Scientist: The target is a DUF192 domain-containing protein, or possibly one domain of it: MGTWRNGIGSFTVEGRGEAVDLEIAASYGTRRRGLLGRDGIDGALLITPCSSVHTFRMRMTIDVAYLDRELRVLHVHTLKPGRLSRPRPRARHVLESGAGTMERWGIRPGARLTVETREKQEDR

The starting binder is a nanobody, numbered sequentially along its chain: QVQLQESGGGLVQAGGSLRLSCKASGILVRYSIMTWYRQAPGKERELVALILDEGFTKTVDSVKGRFTISRDNVQNTVYLEMNNLKPEDTAVYYCNANDQLTGRQYWGQGTQVTVSS

A model of the two together, with the target as the first chain:
Amino acid sequence: MGTWRNGIGSFTVEGRGEAVDLEIAASYGTRRRGLLGRDGIDGALLITPCSSVHTFRMRMTIDVAYLDRELRVLHVHTLKPGRLSRPRPRARHVLESGAGTMERWGIRPGARLTVETREKQEDR
Amino acid sequence: QVQLQESGGGLVQAGGSLRLSCKASGILVRYSIMTWYRQAPGKERELVALILDEGFTKTVDSVKGRFTISRDNVQNTVYLEMNNLKPEDTAVYYCNANDQLTGRQYWGQGTQVTVSS
């Protein structure tokens, strides 16, 4: 298992065909920022490593999925601004998106995700 | 090995004050979300107060104005100053650390606070 890097990519849910756009937050500073300052996101944000979420000072309600080391969904819920999630000791990654989107994508406990990362081109 | 050691609990009369400490080793509180929870007999563990790694603090409504969370990054310790204590504050108080460098979480063993009427 390689080290995650900040960047972009996509994910698919096992048993569903459509890829969803993905932003990846891997550095401490980017993970800490999360979706702070945003009013929405078109796809999802993967935060890794991560085992809990807070929404203090956020401007949007989000859906949150907690993922184990193998990208299997442990739990999914919606968080309004100003919340702290309870600790989840088996979580290794967190996926965040706009409210209502995870149900639409079929993200529920037991689902497994596949992530495709896209390496940024330096200079085109 | 990470350890969180709570101290400062005890028996106090209603209206009194206590300061709880949570000394950490094996992690840095500076890079952690530090949280106090409490659990009364027969009840679920509930959030009391938190301090984010960047310093933002929050206390729950039931203790707002009475409890203050703070930390000392040099001593690697988080505090909960509890004033105007009430019998309903009686509980075991637990420190939790979510290390933001690794994403891992840790619990202390708890310290008993008993507020007599």

Where do they meet?

Colleague: Mostly on target loops, which supply Pro49 to Ser52, His54, Phe56, Arg57 and several residues from Gly82 to Pro89. Helical Tyr28, Arg31 and Arg32 and strand residue Arg92 complete the site. The nanobody uses all three CDR loops, while its framework Tyr37 and Trp107 rest against target Pro87. Structures and outcomes here are all computed, and would need confirming by experiment. Each mutant is compared with the template, meaning the best design so far, initially the starting one.

Scientist: The binder's Phe56, in CDR2, lies against the target's own Phe56 and Arg57. What's the verdict on Phe56 to Asp?

Colleague: Detrimental, by prediction. The aspartate forms a salt bridge with target Arg57 but gives up the contact with the target's phenylalanine. An exposed charge pair, competing with water, probably can't repay the lost aromatic packing.

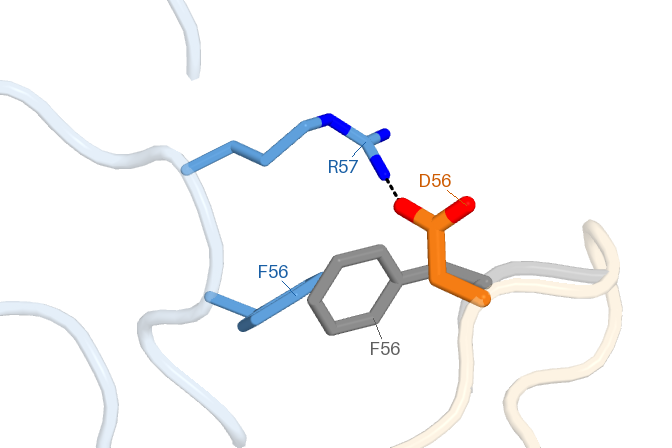
Binder Phe56 to Asp beside target Phe56 and Arg57, with the old side chain gray, the new one orange and target residues blue. Each close-up shows one of several predicted models, with close polar atoms joined by dashes; the description keeps to bonds found in a majority of the models.

Scientist: In CDR3, Gly103 hydrogen-bonds through its backbone to target Ser51. Is the Gly103 to Asn mutant a stronger or weaker binder than the template?

Colleague: Weaker, in the model. Asparagine touches target Pro49 and Cys50 and bonds to Ser51, but binder Asn98 and Gln105 each lose a hydrogen bond to that serine. Although binder Arg104 also moves clear of target Arg92, the new polar group seems to disturb more than it adds.

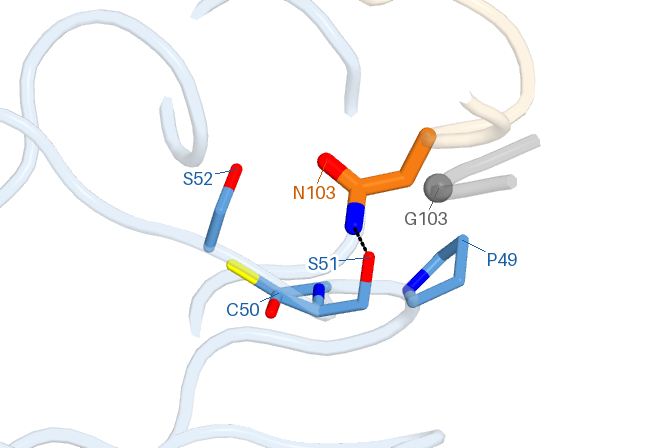
Binder Gly103 to Asn, with target Pro49, Cys50, Ser51 and Ser52.

Scientist: Does Gly103 to Pro, at that same contact with Ser51, make the association less stable?

Colleague: No, predicted stability is about the same. Proline meets target Pro49 and Cys50, binder Asp53 reaches target Arg32, and the Arg104 pairing with Arg92 disappears. However, the backbone bond to Ser51 goes, along with Asn98's bond to it and binder Leu50's contact with target Leu84. Gains and losses may simply cancel.

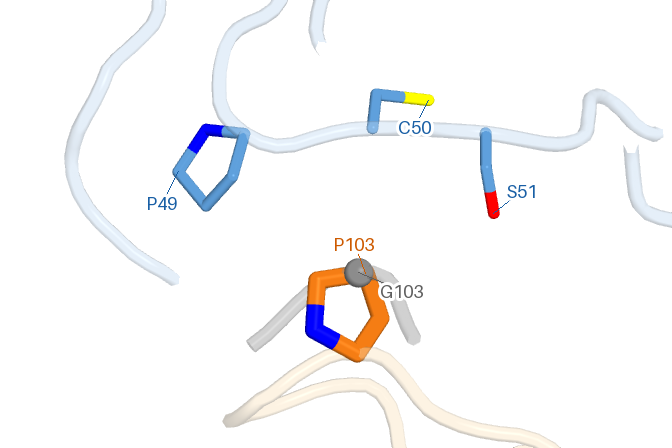
Binder Gly103 to Pro, with target Pro49, Cys50 and Ser51.

Scientist: Tyr31 in CDR1 leans on target Tyr28. Would Tyr31 to Phe make the binder better?

Colleague: Probably not; it looks unchanged. Phenylalanine keeps the contact, suggesting that the ring does the work and the hydroxyl adds little. The template keeps its tyrosine.

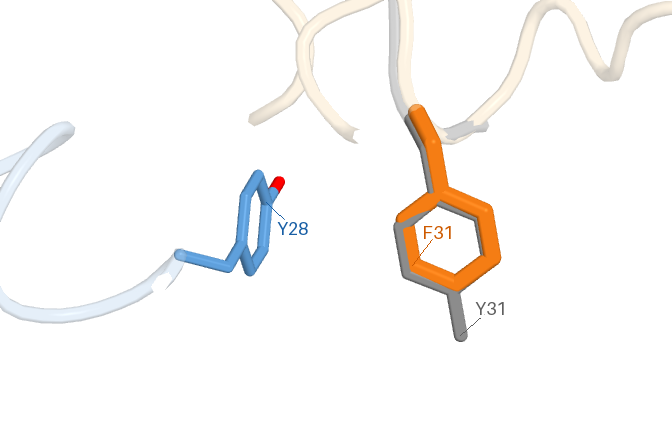
Binder Tyr31 to Phe, with target Tyr28.

Scientist: Gln100 in CDR3 also touches target Tyr28, and makes a backbone hydrogen bond with target Arg31. Is binding impaired by Gln100 to Asn?

Colleague: Yes, it's predicted to be impaired. Both interactions survive with the shorter side chain, so the contacts don't explain the drop.

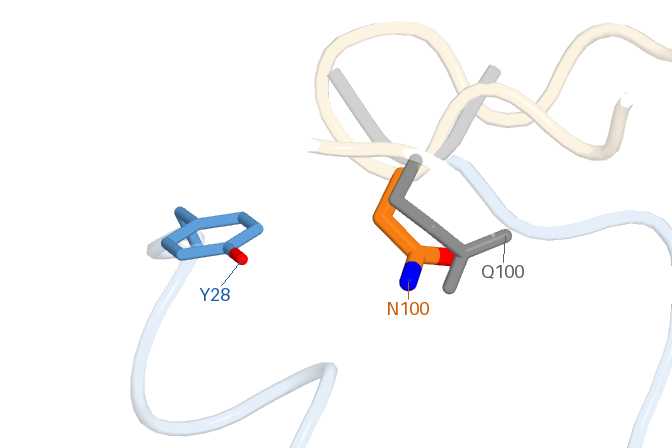
Binder Gln100 to Asn, with target Tyr28.

Scientist: Its neighbor Leu101 sits against target Tyr28 too. Would the Leu101 to Thr mutant be preferred over the template?

Colleague: No, the template is expected to bind better. Threonine leaves Tyr28. It makes a backbone bond with target Arg31, and binder Glu54 gains a salt bridge to target Arg32, but these apparently don't replace a larger hydrophobic side chain covering the ring.

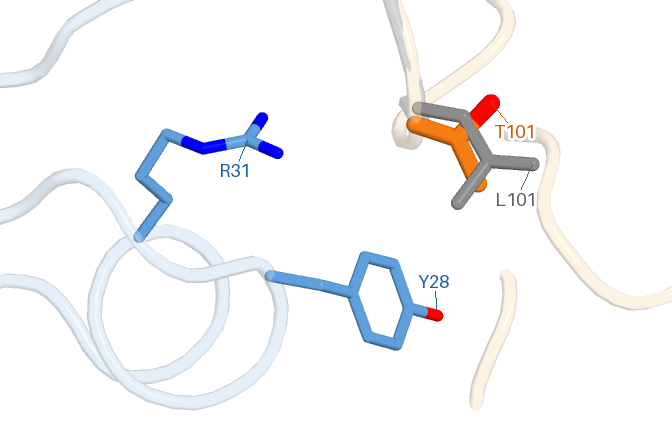
Binder Leu101 to Thr, with target Tyr28 and Arg31.

Scientist: Leu52 in CDR2 contacts target His54. What's the verdict on Leu52 to Ile?

Colleague: Strongly detrimental, as computed. Isoleucine still touches His54, and binder Glu54 even gains the bridge to Arg32, so the contacts offer no explanation. Perhaps this spot needs leucine's particular shape.

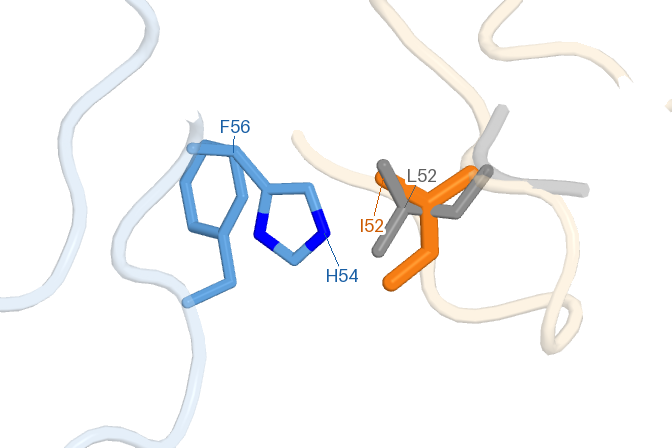
Binder Leu52 to Ile, with target His54 and Phe56.

Scientist: Lys58, also in CDR2, lies along target Phe56. Does Lys58 to Arg give a stronger or weaker binder?

Colleague: Neither; it's modelled as about on par, and lysine stays. Arginine lies along the same ring, so either long, positive side chain seems to serve.

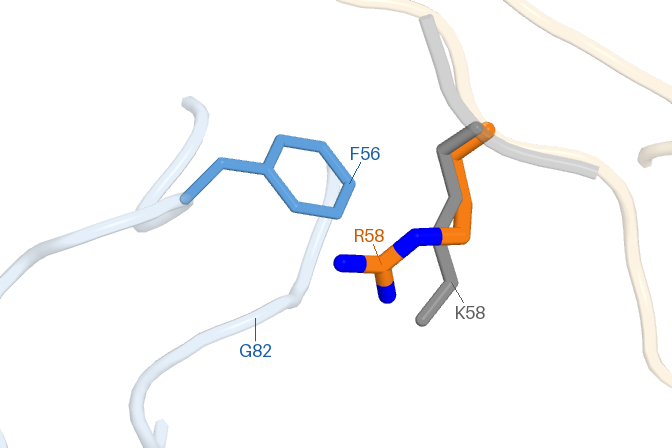
Binder Lys58 to Arg, with target Phe56 and Gly82.

Scientist: Back at binder Leu52, against target His54, does Leu52 to Met make the association less stable?

Colleague: Yes, much less stable in the prediction. As with isoleucine, the His54 contact persists and Glu54 pairs with Arg32. Since both a differently branched chain and a flexible one fare badly, I infer that being hydrophobic isn't enough here and the exact fit matters.

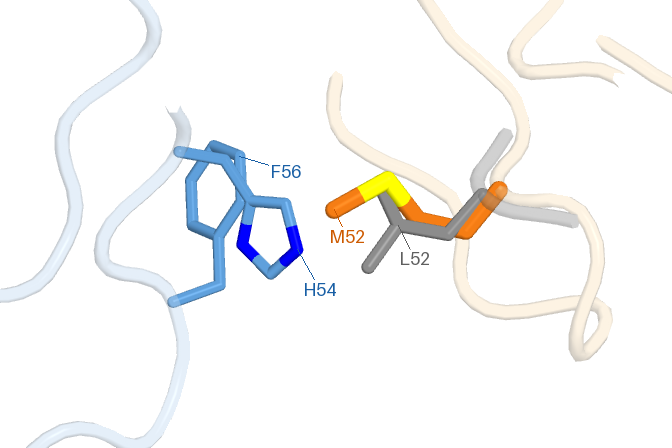
Binder Leu52 to Met, with target His54 and Phe56.

Scientist: Arg104 in CDR3 sits close to target Arg92, another positive charge. Would Arg104 to Tyr make the binder better?

Colleague: Probably, yes; predicted binding improves, and this mutant becomes the template. Tyrosine rests against Arg92 and hydrogen-bonds to target Arg69, while binder Gly103 gains a backbone bond to Arg92. The likely benefit is that repulsion gives way to an aromatic ring, a good partner for arginine's flat, charged end.

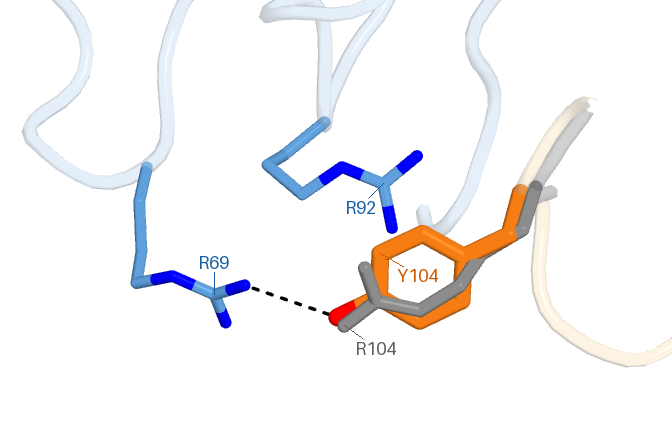
Binder Arg104 to Tyr, with target Arg69 and Arg92.

Scientist: Leu50 in CDR2 touches target Phe56 and Leu84. Is binding impaired by Leu50 to Arg?

Colleague: Yes, severely, according to the prediction. The mutant can't be placed reliably on the target, so there are no new contacts to trust. Presumably a long, charged side chain is a poor match for that hydrophobic patch.

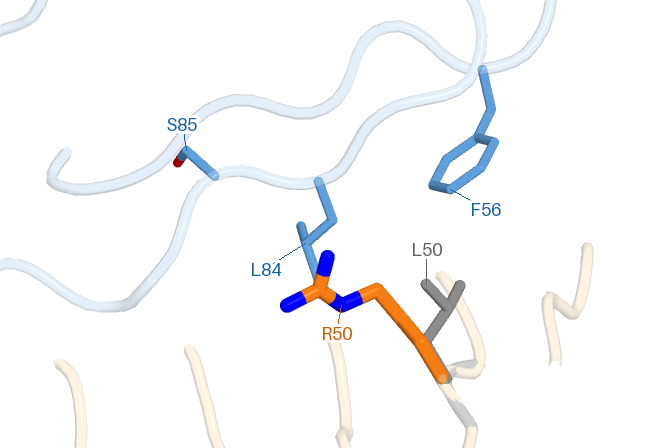
Binder Leu50 to Arg, laid onto the template's pose, with target Phe56, Leu84 and Ser85.

Scientist: In this template, Leu101 contacts target Tyr28 and has a backbone bond with target Arg31. Would the Leu101 to Glu mutant be preferred?

Colleague: No, the template is predicted to bind far better. Glutamate keeps the backbone bond but loses Tyr28 and forms no salt bridge. Binder Gly103's bond to Arg92 and Tyr104's to Arg69 also vanish. Together with threonine, this suggests the position needs a hydrophobic partner for Tyr28, even with arginines nearby.

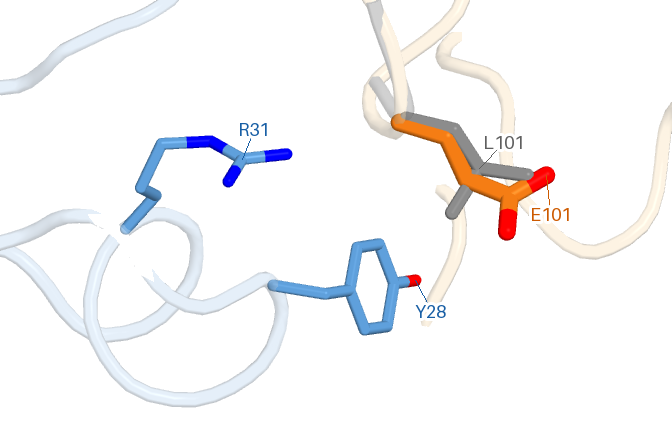
Binder Leu101 to Glu, with target Tyr28 and Arg31.

Scientist: Glu54 in CDR2 forms a salt bridge with target Arg57. What's the verdict on Glu54 to Arg?

Colleague: Detrimental, in the calculation. The bridge is gone, and the new arginine lies against target Arg32, like charge beside like. Binder Leu47 picks up a contact with target Leu84, but that seems too little to offset the charge reversal.

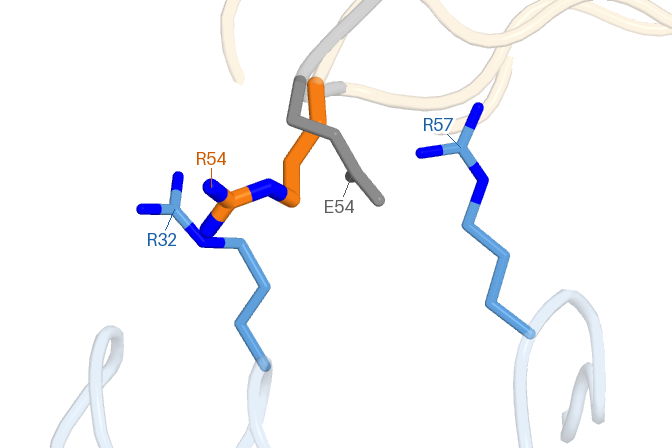
Binder Glu54 to Arg, with target Arg32 and Arg57.

Scientist: Gln105 in CDR3 hydrogen-bonds to both the backbone and side chain of target Ser51, and touches target Pro87. Is the Gln105 to Ile mutant stronger or weaker?

Colleague: Stronger, by prediction, so it's the new template, with Tyr104 retained. Isoleucine gives up those bonds and settles against Pro87 and Arg88, while Tyr104 loses its bond to Arg69. Nonpolar packing on this loop is apparently worth more than hydrogen bonds that water could also supply.

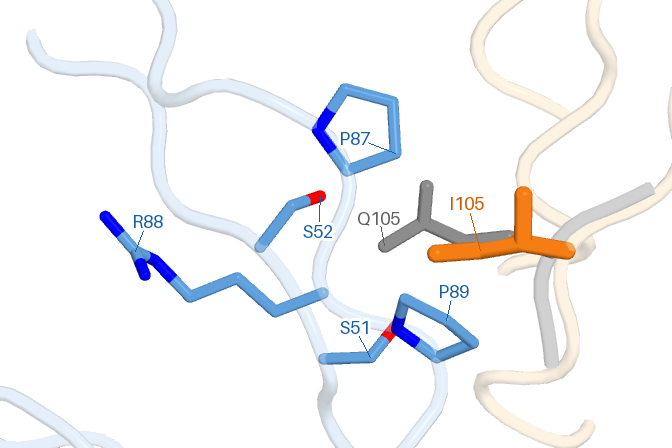
Binder Gln105 to Ile, with target Ser51, Ser52, Pro87, Arg88 and Pro89.

Scientist: Binder Gly103 now has backbone bonds to target Ser51 and Arg92. Does Gly103 to Ala make the association less stable?

Colleague: No, it's computed to become more stable, and alanine joins the template. It touches target Pro49 and Cys50 and keeps the backbone bond to Ser51, though not the one to Arg92. Asparagine and proline reached the same patch, in an earlier template, but upset the bonding around Ser51. A methyl group may be small enough to add packing without that cost.

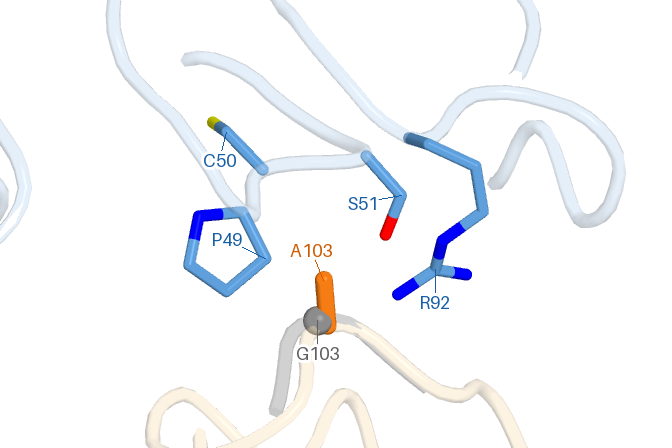
Binder Gly103 to Ala, with target Pro49, Cys50, Ser51 and Arg92.

Scientist: Asn98 in CDR3 hydrogen-bonds to target Ser51 and Ser52. Would Asn98 to Tyr make the binder better?

Colleague: Probably not; predicted binding looks worse. Tyrosine presses against both serines and bonds to the Ser51 backbone, but the original hydrogen bonds are lost. Binder Asp53 and Glu54 gain salt bridges to target Arg32, and Leu101 a backbone bond to Arg31, yet a compact amide seems to suit the serines better than a bulky ring.

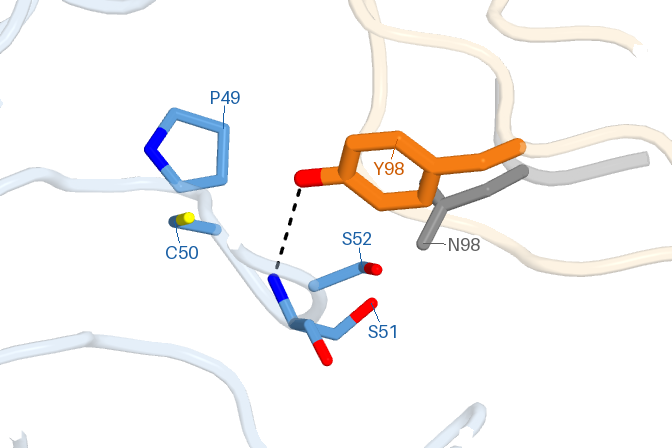
Binder Asn98 to Tyr, with target Pro49, Cys50, Ser51 and Ser52.

Scientist: Which design comes out best overall?

Colleague: The one combining Gly103 to Ala, Arg104 to Tyr and Gln105 to Ile, all in CDR3. It's predicted to bind far better than the starting nanobody, and its interface is modelled with confidence.

Its sequence is: QVQLQESGGGLVQAGGSLRLSCKASGILVRYSIMTWYRQAPGKERELVALILDEGFTKTVDSVKGRFTISRDNVQNTVYLEMNNLKPEDTAVYYCNANDQLTAYIYWGQGTQVTVSS

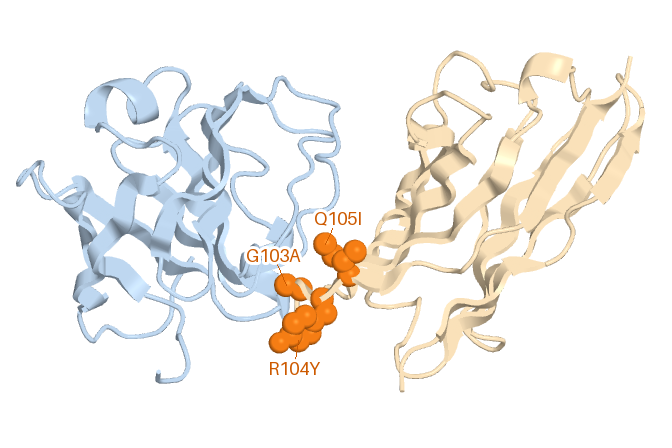
The final complex, with the target pale blue, the binder pale orange and the side chains that differ from the start as orange spheres.

Scientist: So what does this target want from a binder?

Colleague: The predictions favor well-fitted nonpolar contacts, even on this arginine-rich surface. In CDR2, that means Leu50 against target Phe56 and Leu84, leucine specifically at 52 against His54, and the binder's Phe56 against the target's. Target Tyr28 is well served by binder Leu101, Gln100 and either tyrosine or phenylalanine at 31. Further along CDR3, they favor a small alanine at 103 by target Pro49 and Cys50, tyrosine at 104 against Arg92, and isoleucine at 105 against Pro87 and Arg88.

Among polar residues, they favor keeping binder Asn98 for target Ser51 and Ser52, and Glu54 for Arg57, while 58 accepts lysine or arginine. They argue against charges at binder positions 50, 56 and 101, arginine facing the target's arginines at 54 or 104, and bulk at 98. Even conservative swaps at 52 and 100 are predicted to cost binding, and an extra salt bridge is no assurance of a better design.